# Nanobody variants against a VVA1548 family protein

The target is a putative CRISPR-associated protein of the VVA1548 family, from Pseudomonadota.

Target sequence: MTTYFVSRHQGAKDWAQQQGIHIDALVDHIDPSQIQAGDIVIGTLPVHLAAEVQAQGGRYLHLTLNLSAEQRGKELSAADMEAAHASLTEYQITPLTNL

Starting nanobody sequence: EVQLVESGGGLVQPGGSLRLSCAASGRTFSIRYMAWYRQAPGKGRELVAGINSDGSTNYADSVKGRFTISRDNAKNTLYLQMNSLRPEDTAVYYCAATEISIHIRARGLDFLFKYWGQGTLVTVSS

Computed backbone of the complex, before any changes:
């Protein structure tokens, strides 16, 4: 079981480590084809990539931030992440065309 | 900077009840989610129940309908009411806390928790 934290923001990566979350790989991007059954992916993936992670047998934990309008689209420090009251939510995401 | 201390464990007969308590001290205002985990001899730790600061809860399937998690914010105390106890509920029960709000299935992600108590033993035996 490998735990990935996926973010392009160094502040988010620093924040994740400060939370005491055990993370095996801190990466900017994930290729869902590398995911094995039982792997955990934490991050803010586009919906189609999150669905592909689950198709590989992985679990996807979506990171949600309560950002101010001024913070959106900006580089965030770990302190900004802490103030944003981060949450982790597990979604089940299935394409409706997959029968 | 947060300390968790469990109490209320003991020996109980099958079908009996116990209430576990977890007193939190220190920077408790930063805690967003608290949970009970348990570890039976020779097994890994598993999530029993969790509660967010907004009161939303989640339970392991094996305890749904028998166990109730609650918190008293004024006392900074987490509770686990355990009813209809079975021998398979025998374990060391741990209180855990994190500064992250958690909305996950009840299959263990103990790596998400920053703070842990020392545990309290519950034995269910005739």
């Amino acid at each position: 079981m490998t735990t990935y934290f996926v973010s392009r923001h160094q502040g988010a990566k620093d924040w994740a480590q400060q939370q005491g979350i055990h993370i095996d790989a801190l990466v900017d991007h994930i290729d869902p084809s590398q995911i094995q059954a039982g792997d955990i992916v934490i991050g803010t993936l586009p919906v189609h990539l999150a669905a592909e992670v689950q198709a590989q047998g992985g679990r996807y934990l979506h990171l949600t931030l309560n950002l101010s309008a001024e913070q959106r689209g900006k580089e965030l420090s770990a302190a900004d992440m802490e103030a944003a009251h981060a949450s982790l939510t597990e979604y089940q995401i299935t394409p409706l065309t997959n029968l | 900077e947060v300390q968790l201390v469990e109490s209320g464990g003991g020996l109980v007969q099958p079908g009996g009840s116990l209430r576990l308590s977890c007193a939190a001290s220190g920077r408790t205002f930063s805690i967003r989610y608290m949970a009970w985990y348990r570890q039976a001899p020779g097994k890994g730790r598993e999530l029993v129940a969790g509660i967010n600061s907004d009161g939303s809860t989640n339970y392991a399937d094996s305890v749904k309908g028998r166990f109730t998690i609650s918190r008293d914010n004024a006392k900074n105390t987490l509770y686990l009411q355990m009813n209809s106890l079975r021998p398979e509920d025998t374990a060391v029960y741990y209180c855990a806390a994190t500064e992250i709000s958690i909305h996950i299935r009840a299959r263990g992600l103990d790596f998400l928790f920053k703070y842990w108590g020392q545990g309290t033993l519950v034995t269910v035996s005739s």

Every structure and outcome here reflects a computed prediction of the interface rather than a laboratory measurement.

## 1. G108N and L109I

Together, the CDR3 edits G108N and L109I are predicted to boost binding over the starting nanobody. N108 only grazes the target, and I109 gives up the leucine's packing against target R59 and L61. However, binder I104 gains contact with target L61, L88 and T89, so the benefit may be indirect. This design becomes the incumbent.

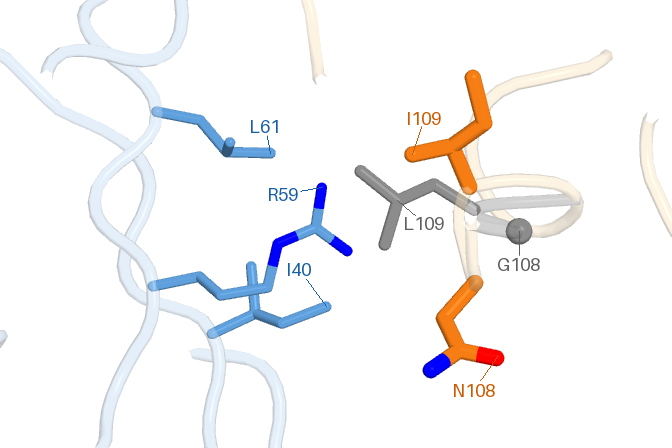
G108N and L109I near target I40, R59 and L61, with old side chains gray, new ones orange and target residues blue. The close-ups each come from a single predicted structure, whose polar contacts are dashed; a bond that most other predictions lack is treated as absent in the text.

## 2. I100Y and S101L

The predicted effect of I100Y with S101L is strongly negative. In the incumbent, I100 nestles among target W15, Q19, I21, S87 and L88, while S101 pairs its backbone with target A86 and L88. The variant has no reliable placement, so crowding by the larger side chains is only a guess. Neither edit stays.

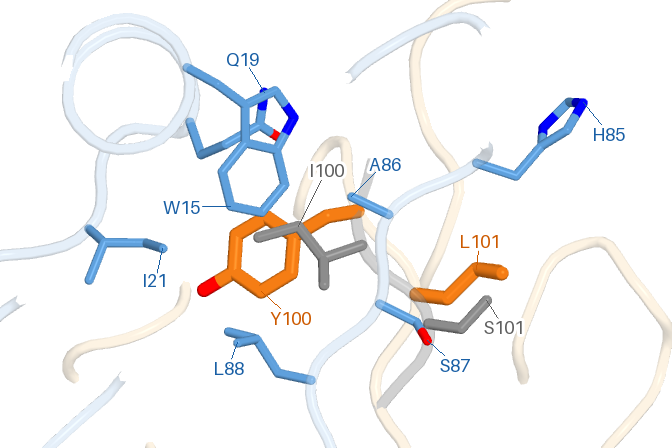
I100Y and S101L with target W15, Q19, I21 and H85 through L88.

## 3. E99G

E99G, in CDR3, is predicted to boost binding. The glutamate sits close to target E82, so removing it plausibly relieves repulsion between two acids. Glycine merely brushes target Q19, and binder K114 adds packing against target G20. The incumbent takes on G99.

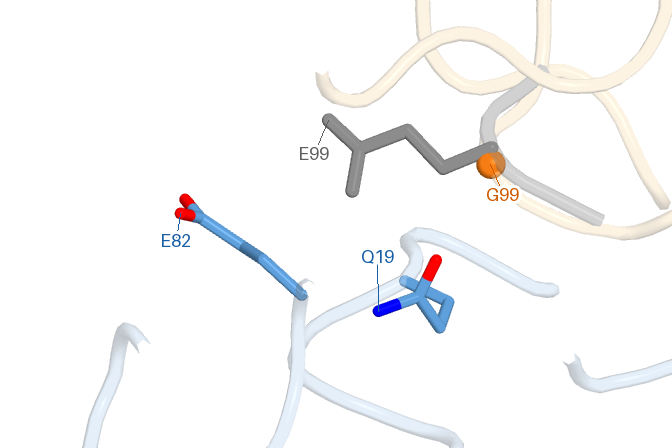
E99G beside target Q19 and E82.

## 4. I100S and K114N

I100S with K114N is predicted to diminish binding sharply, and both are dropped. No dependable pose emerges. Serine probably cannot replace the isoleucine's hydrophobic bulk, and asparagine may be too short to copy K114's hydrogen bond to the backbone of target Q18. Either could be responsible.

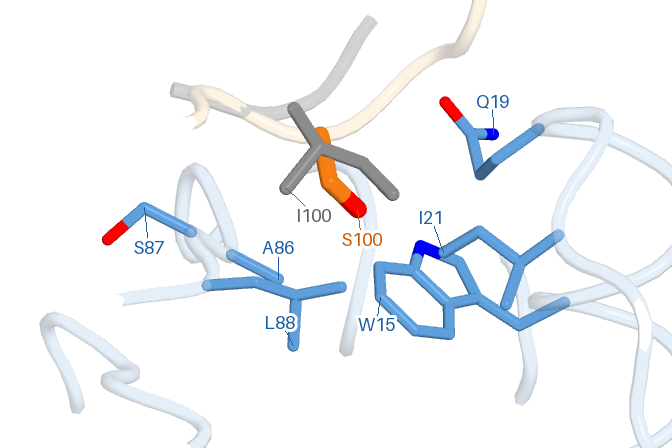
I100S among target W15, Q19, I21 and L88.

## 5. G99E and R105E

For G99E with R105E, the predicted effect is strongly negative, so the incumbent stands. Binder position 99 again puts an acid near target E82. E105 loses the arginine's salt bridge to target E90 and its backbone hydrogen bonds with target R59 and E90. Both edits bring negative charge toward target acids, a likely source of the penalty.

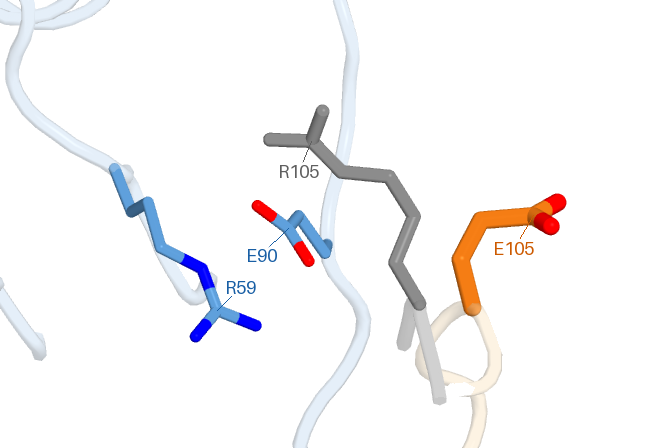
R105E beside target R59 and E90.

## 6. F113V

F113V is predicted to leave binding about the same and is not kept. Either side chain at this CDR3 position only skims target G20. Elsewhere, binder R107 gains a salt bridge with target E90 while binder I104 loses some packing, changes that may offset each other.

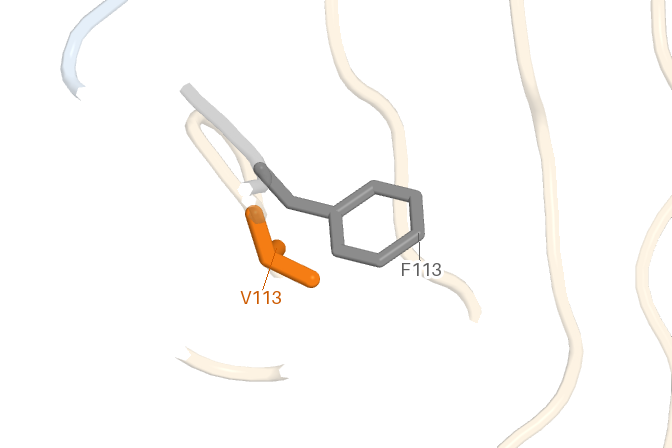
F113V, with no target residue close enough to draw.

## 7. G99F and I102N

Pairing G99F with I102N is predicted to diminish binding greatly, and neither is retained. F99 gains packing against target Q18, Q19 and G20, but N102 loses the isoleucine's contact with target L88. Binder S101 also loses its backbone bonds to target A86 and L88. The new contacts apparently cannot repay this disruption, though either edit could cause it.

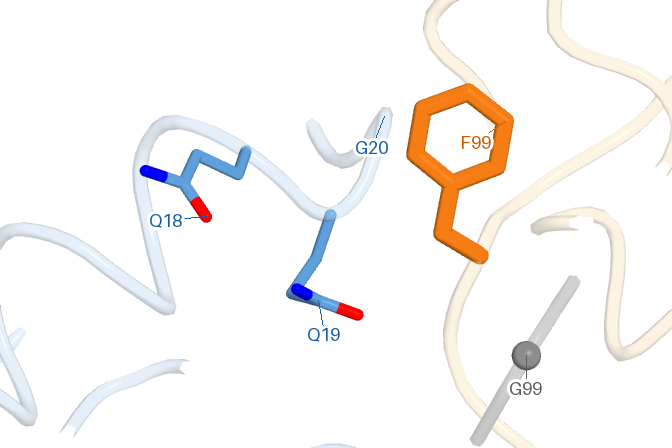
G99F against target Q18, Q19 and G20.

## 8. R105K and F111Y

The predicted effect of R105K with F111Y is roughly neutral, leaving the incumbent in place. K105 keeps the positive charge but makes no lasting contact. Y111 leaves target T3, I21 and H22 to lie against target M1, I40 and R59. A new salt bridge from binder R32 to target E82 may help compensate.

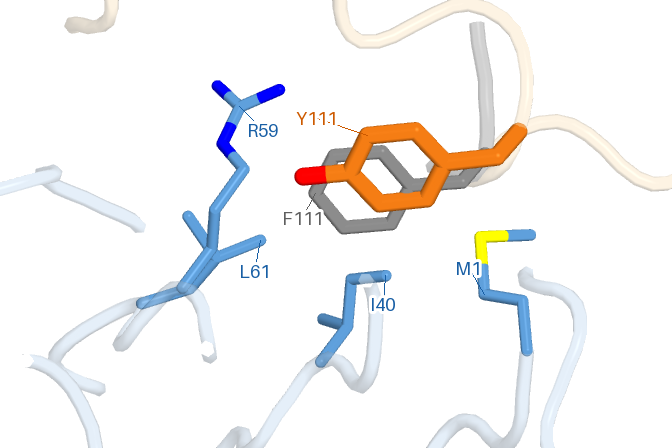
F111Y near target M1, I40, R59 and L61, with the old binder superposed on the new pose.

## 9. R105T

On its own, R105T is predicted to diminish binding and is set aside. The short, neutral threonine keeps none of the arginine's contacts with target R59 and E90. Lysine also loses them in design 8, with no net cost there, which hints that positive charge itself helps near target E90.

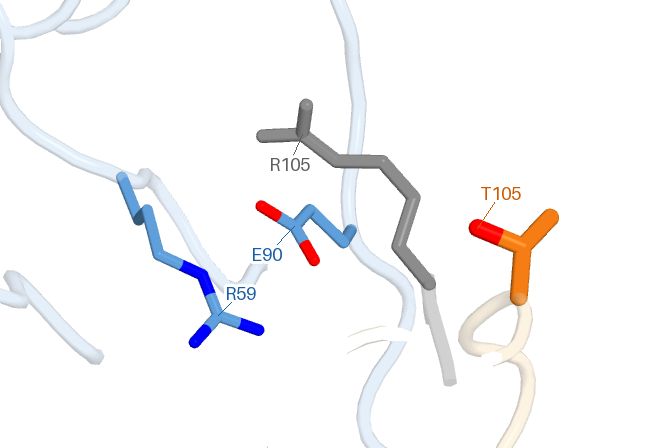
R105T beside target R59 and E90.

## 10. F29K

The CDR1 edit F29K has an essentially neutral predicted effect and is not adopted. F29 makes only glancing contact with target E82, and lysine finds no stable partner despite its opposite charge. Binder R32 gains packing against target H85, without evident benefit.

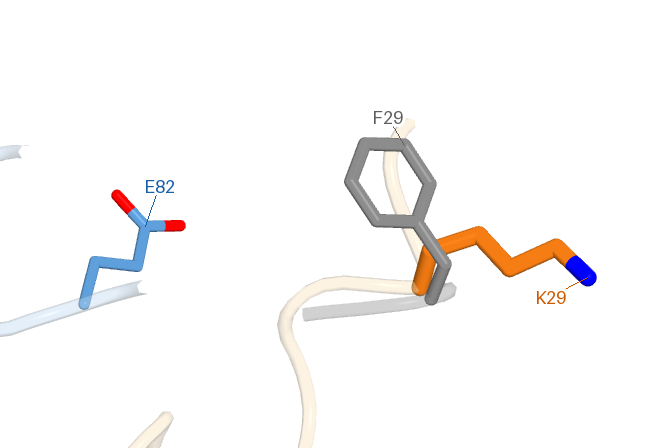
F29K near target E82.

## 11. I100R and S101Q

I100R with S101Q is predicted to diminish binding severely, and the incumbent holds. As with the other replacements of I100, the nanobody cannot be placed with confidence. A charged arginine seems ill suited to the hydrophobic patch of target W15, I21 and L88, although S101Q may contribute.

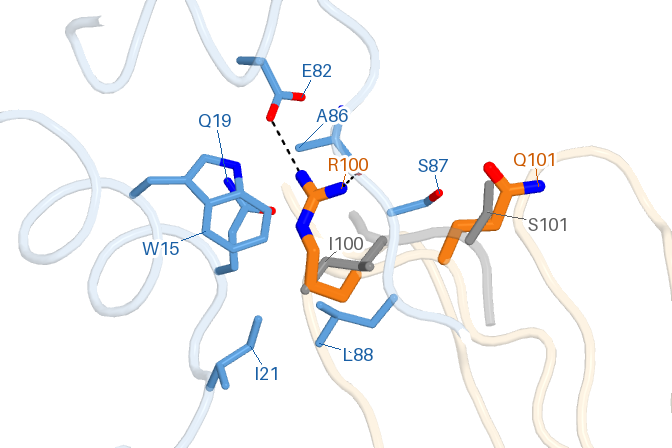
I100R and S101Q with target W15, I21, E82, S87 and L88.

## 12. L112M

The predicted effect of L112M in CDR3 is negative, so leucine stays. L112 spans target I21 and L88, whereas methionine reaches only the latter. Binder I104 and K114 lose some packing too. The branched shape of leucine probably matters here, since both residues are hydrophobic.

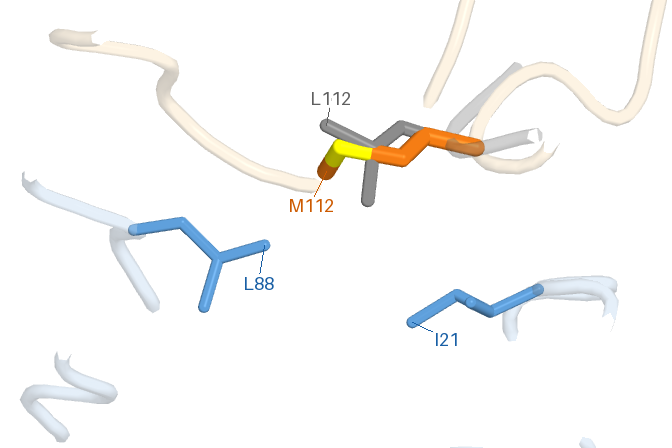
L112M beside target I21 and L88.

## 13. F111V

F111V leaves predicted binding about level and is not carried forward. Valine trades packing on target T3, I21 and I40, plus a backbone bond to target H22, for contact with target M1. CDR1 may make up the difference: binder F29 now meets target Q19 and G20, and binder R32 forms a salt bridge with target E82.

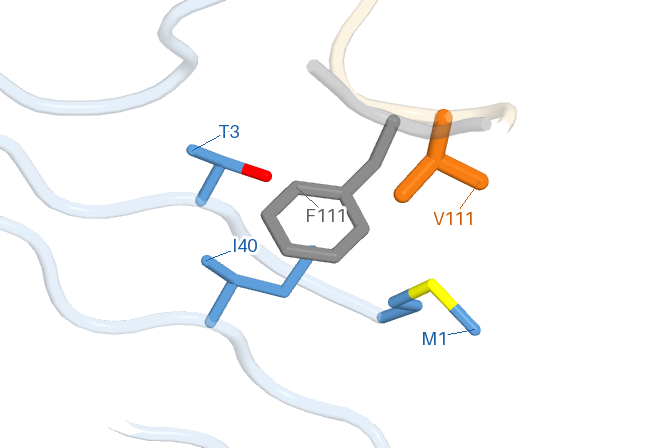
F111V near target M1, T3 and I40, with the old binder superposed on the new pose.

## 14. R32I and R105Y

Combining R32I with R105Y is predicted to diminish binding, and both are discarded. In CDR1, I32 loses the arginine's faint contact with target E82 and H85. Y105 pairs its backbone with target L88 and E90 but cannot form a salt bridge. Each edit removes a positive charge near a target acid, which may explain the decline.

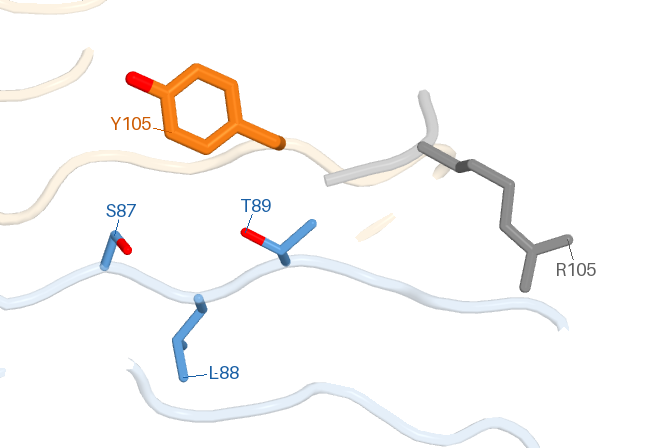
R105Y along target S87, L88 and T89, with the old binder superposed on the new pose.

## 15. I102L

I102L is predicted to boost binding and joins the incumbent. Both isomers rest against target L88, while binder F111 now also reaches target I42. Moving the side-chain branch outward may let CDR3 settle better, but the contacts give little firm explanation.

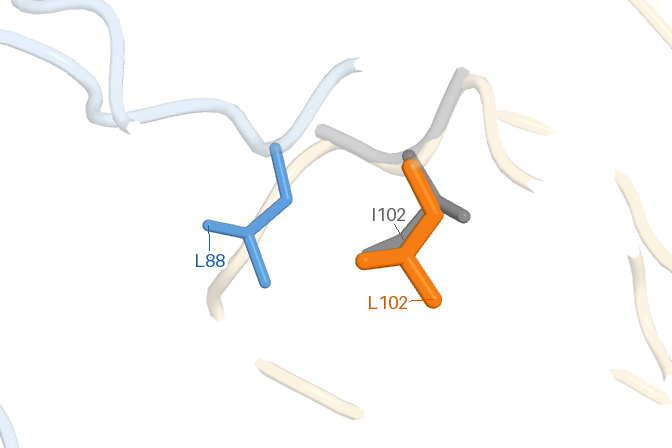
I102L against target L88.

## 16. R105D

For R105D the predicted effect is negative, so arginine remains. Aspartate keeps a backbone hydrogen bond to target E90 but loses the salt bridge and presumably repels that acid. The nanobody shifts, and its F111 comes away from target T3 and I21.

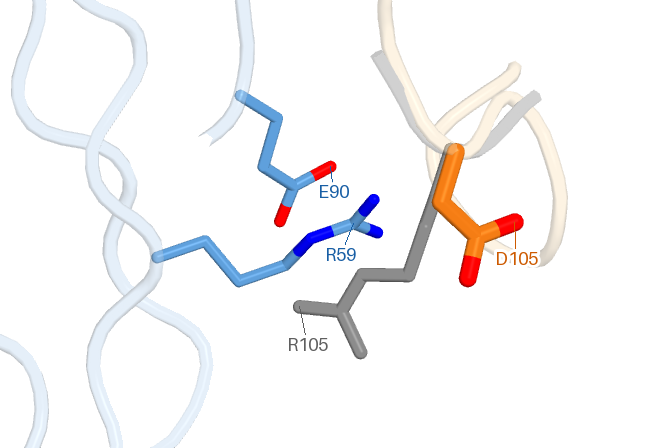
R105D beside target R59 and E90.

## 17. R105Y and F111K

R105Y with F111K is predicted to diminish binding steeply, and neither is kept. Y105 retains backbone bonds to target R59 and E90 but not the salt bridge. The pose moves, and K111 abandons the phenylalanine's site around target I21, I40 and I42 for contact with target M1 and a salt bridge to target D24. Lost hydrophobic packing probably adds to the cost of removing R105.

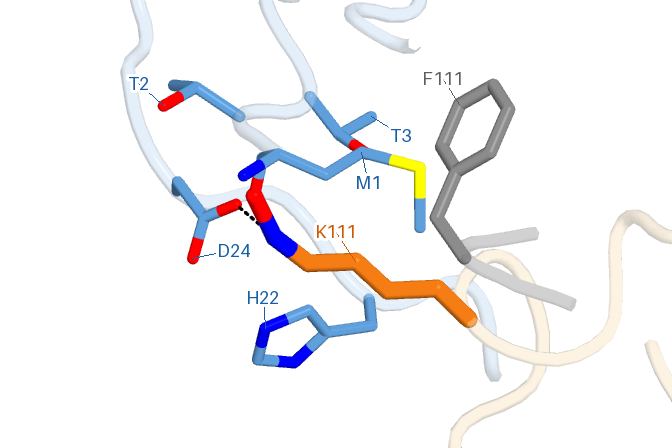
F111K near target M1, T3, H22 and D24, with the old binder superposed on the new pose.

## What the target wants from a binder

The best variant is design 15, carrying E99G, I102L, G108N and L109I. Its modelled interface is confident, and it is predicted to bind far better than the start.

Final nanobody sequence: EVQLVESGGGLVQPGGSLRLSCAASGRTFSIRYMAWYRQAPGKGRELVAGINSDGSTNYADSVKGRFTISRDNAKNTLYLQMNSLRPEDTAVYYCAATGISLHIRARNIDFLFKYWGQGTLVTVSS

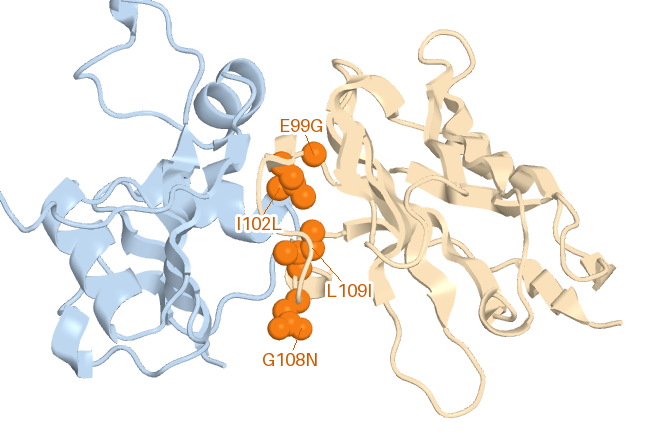
The whole final complex, with the target pale blue, the binder pale orange and side chains that differ from the start as orange spheres.

The predictions favor an interface carried by CDR3, with binder S101 and H103 pairing their backbones along target A86, L88 and E90. Branched hydrophobic side chains at binder positions 100, 102, 104 and 112 gather around target L88. Leucine is preferred over isoleucine at 102 and over methionine at 112. I100 looks worth preserving, although it is only ever replaced alongside another edit.

They also favor a positive residue at binder position 105, near target E90, and glycine over glutamate at binder position 99, near target E82. Binder F111 covers a hydrophobic patch, yet valine is tolerated, as is tyrosine alongside R105K. Binder positions 29 and 113 appear peripheral.

The changes to avoid, by these predictions, are acids at binder position 99 or 105 and loss of the positive charge at 105. Paired edits also argue, less directly, against polar or bulkier residues at 100, asparagine at 102 and lysine at 111.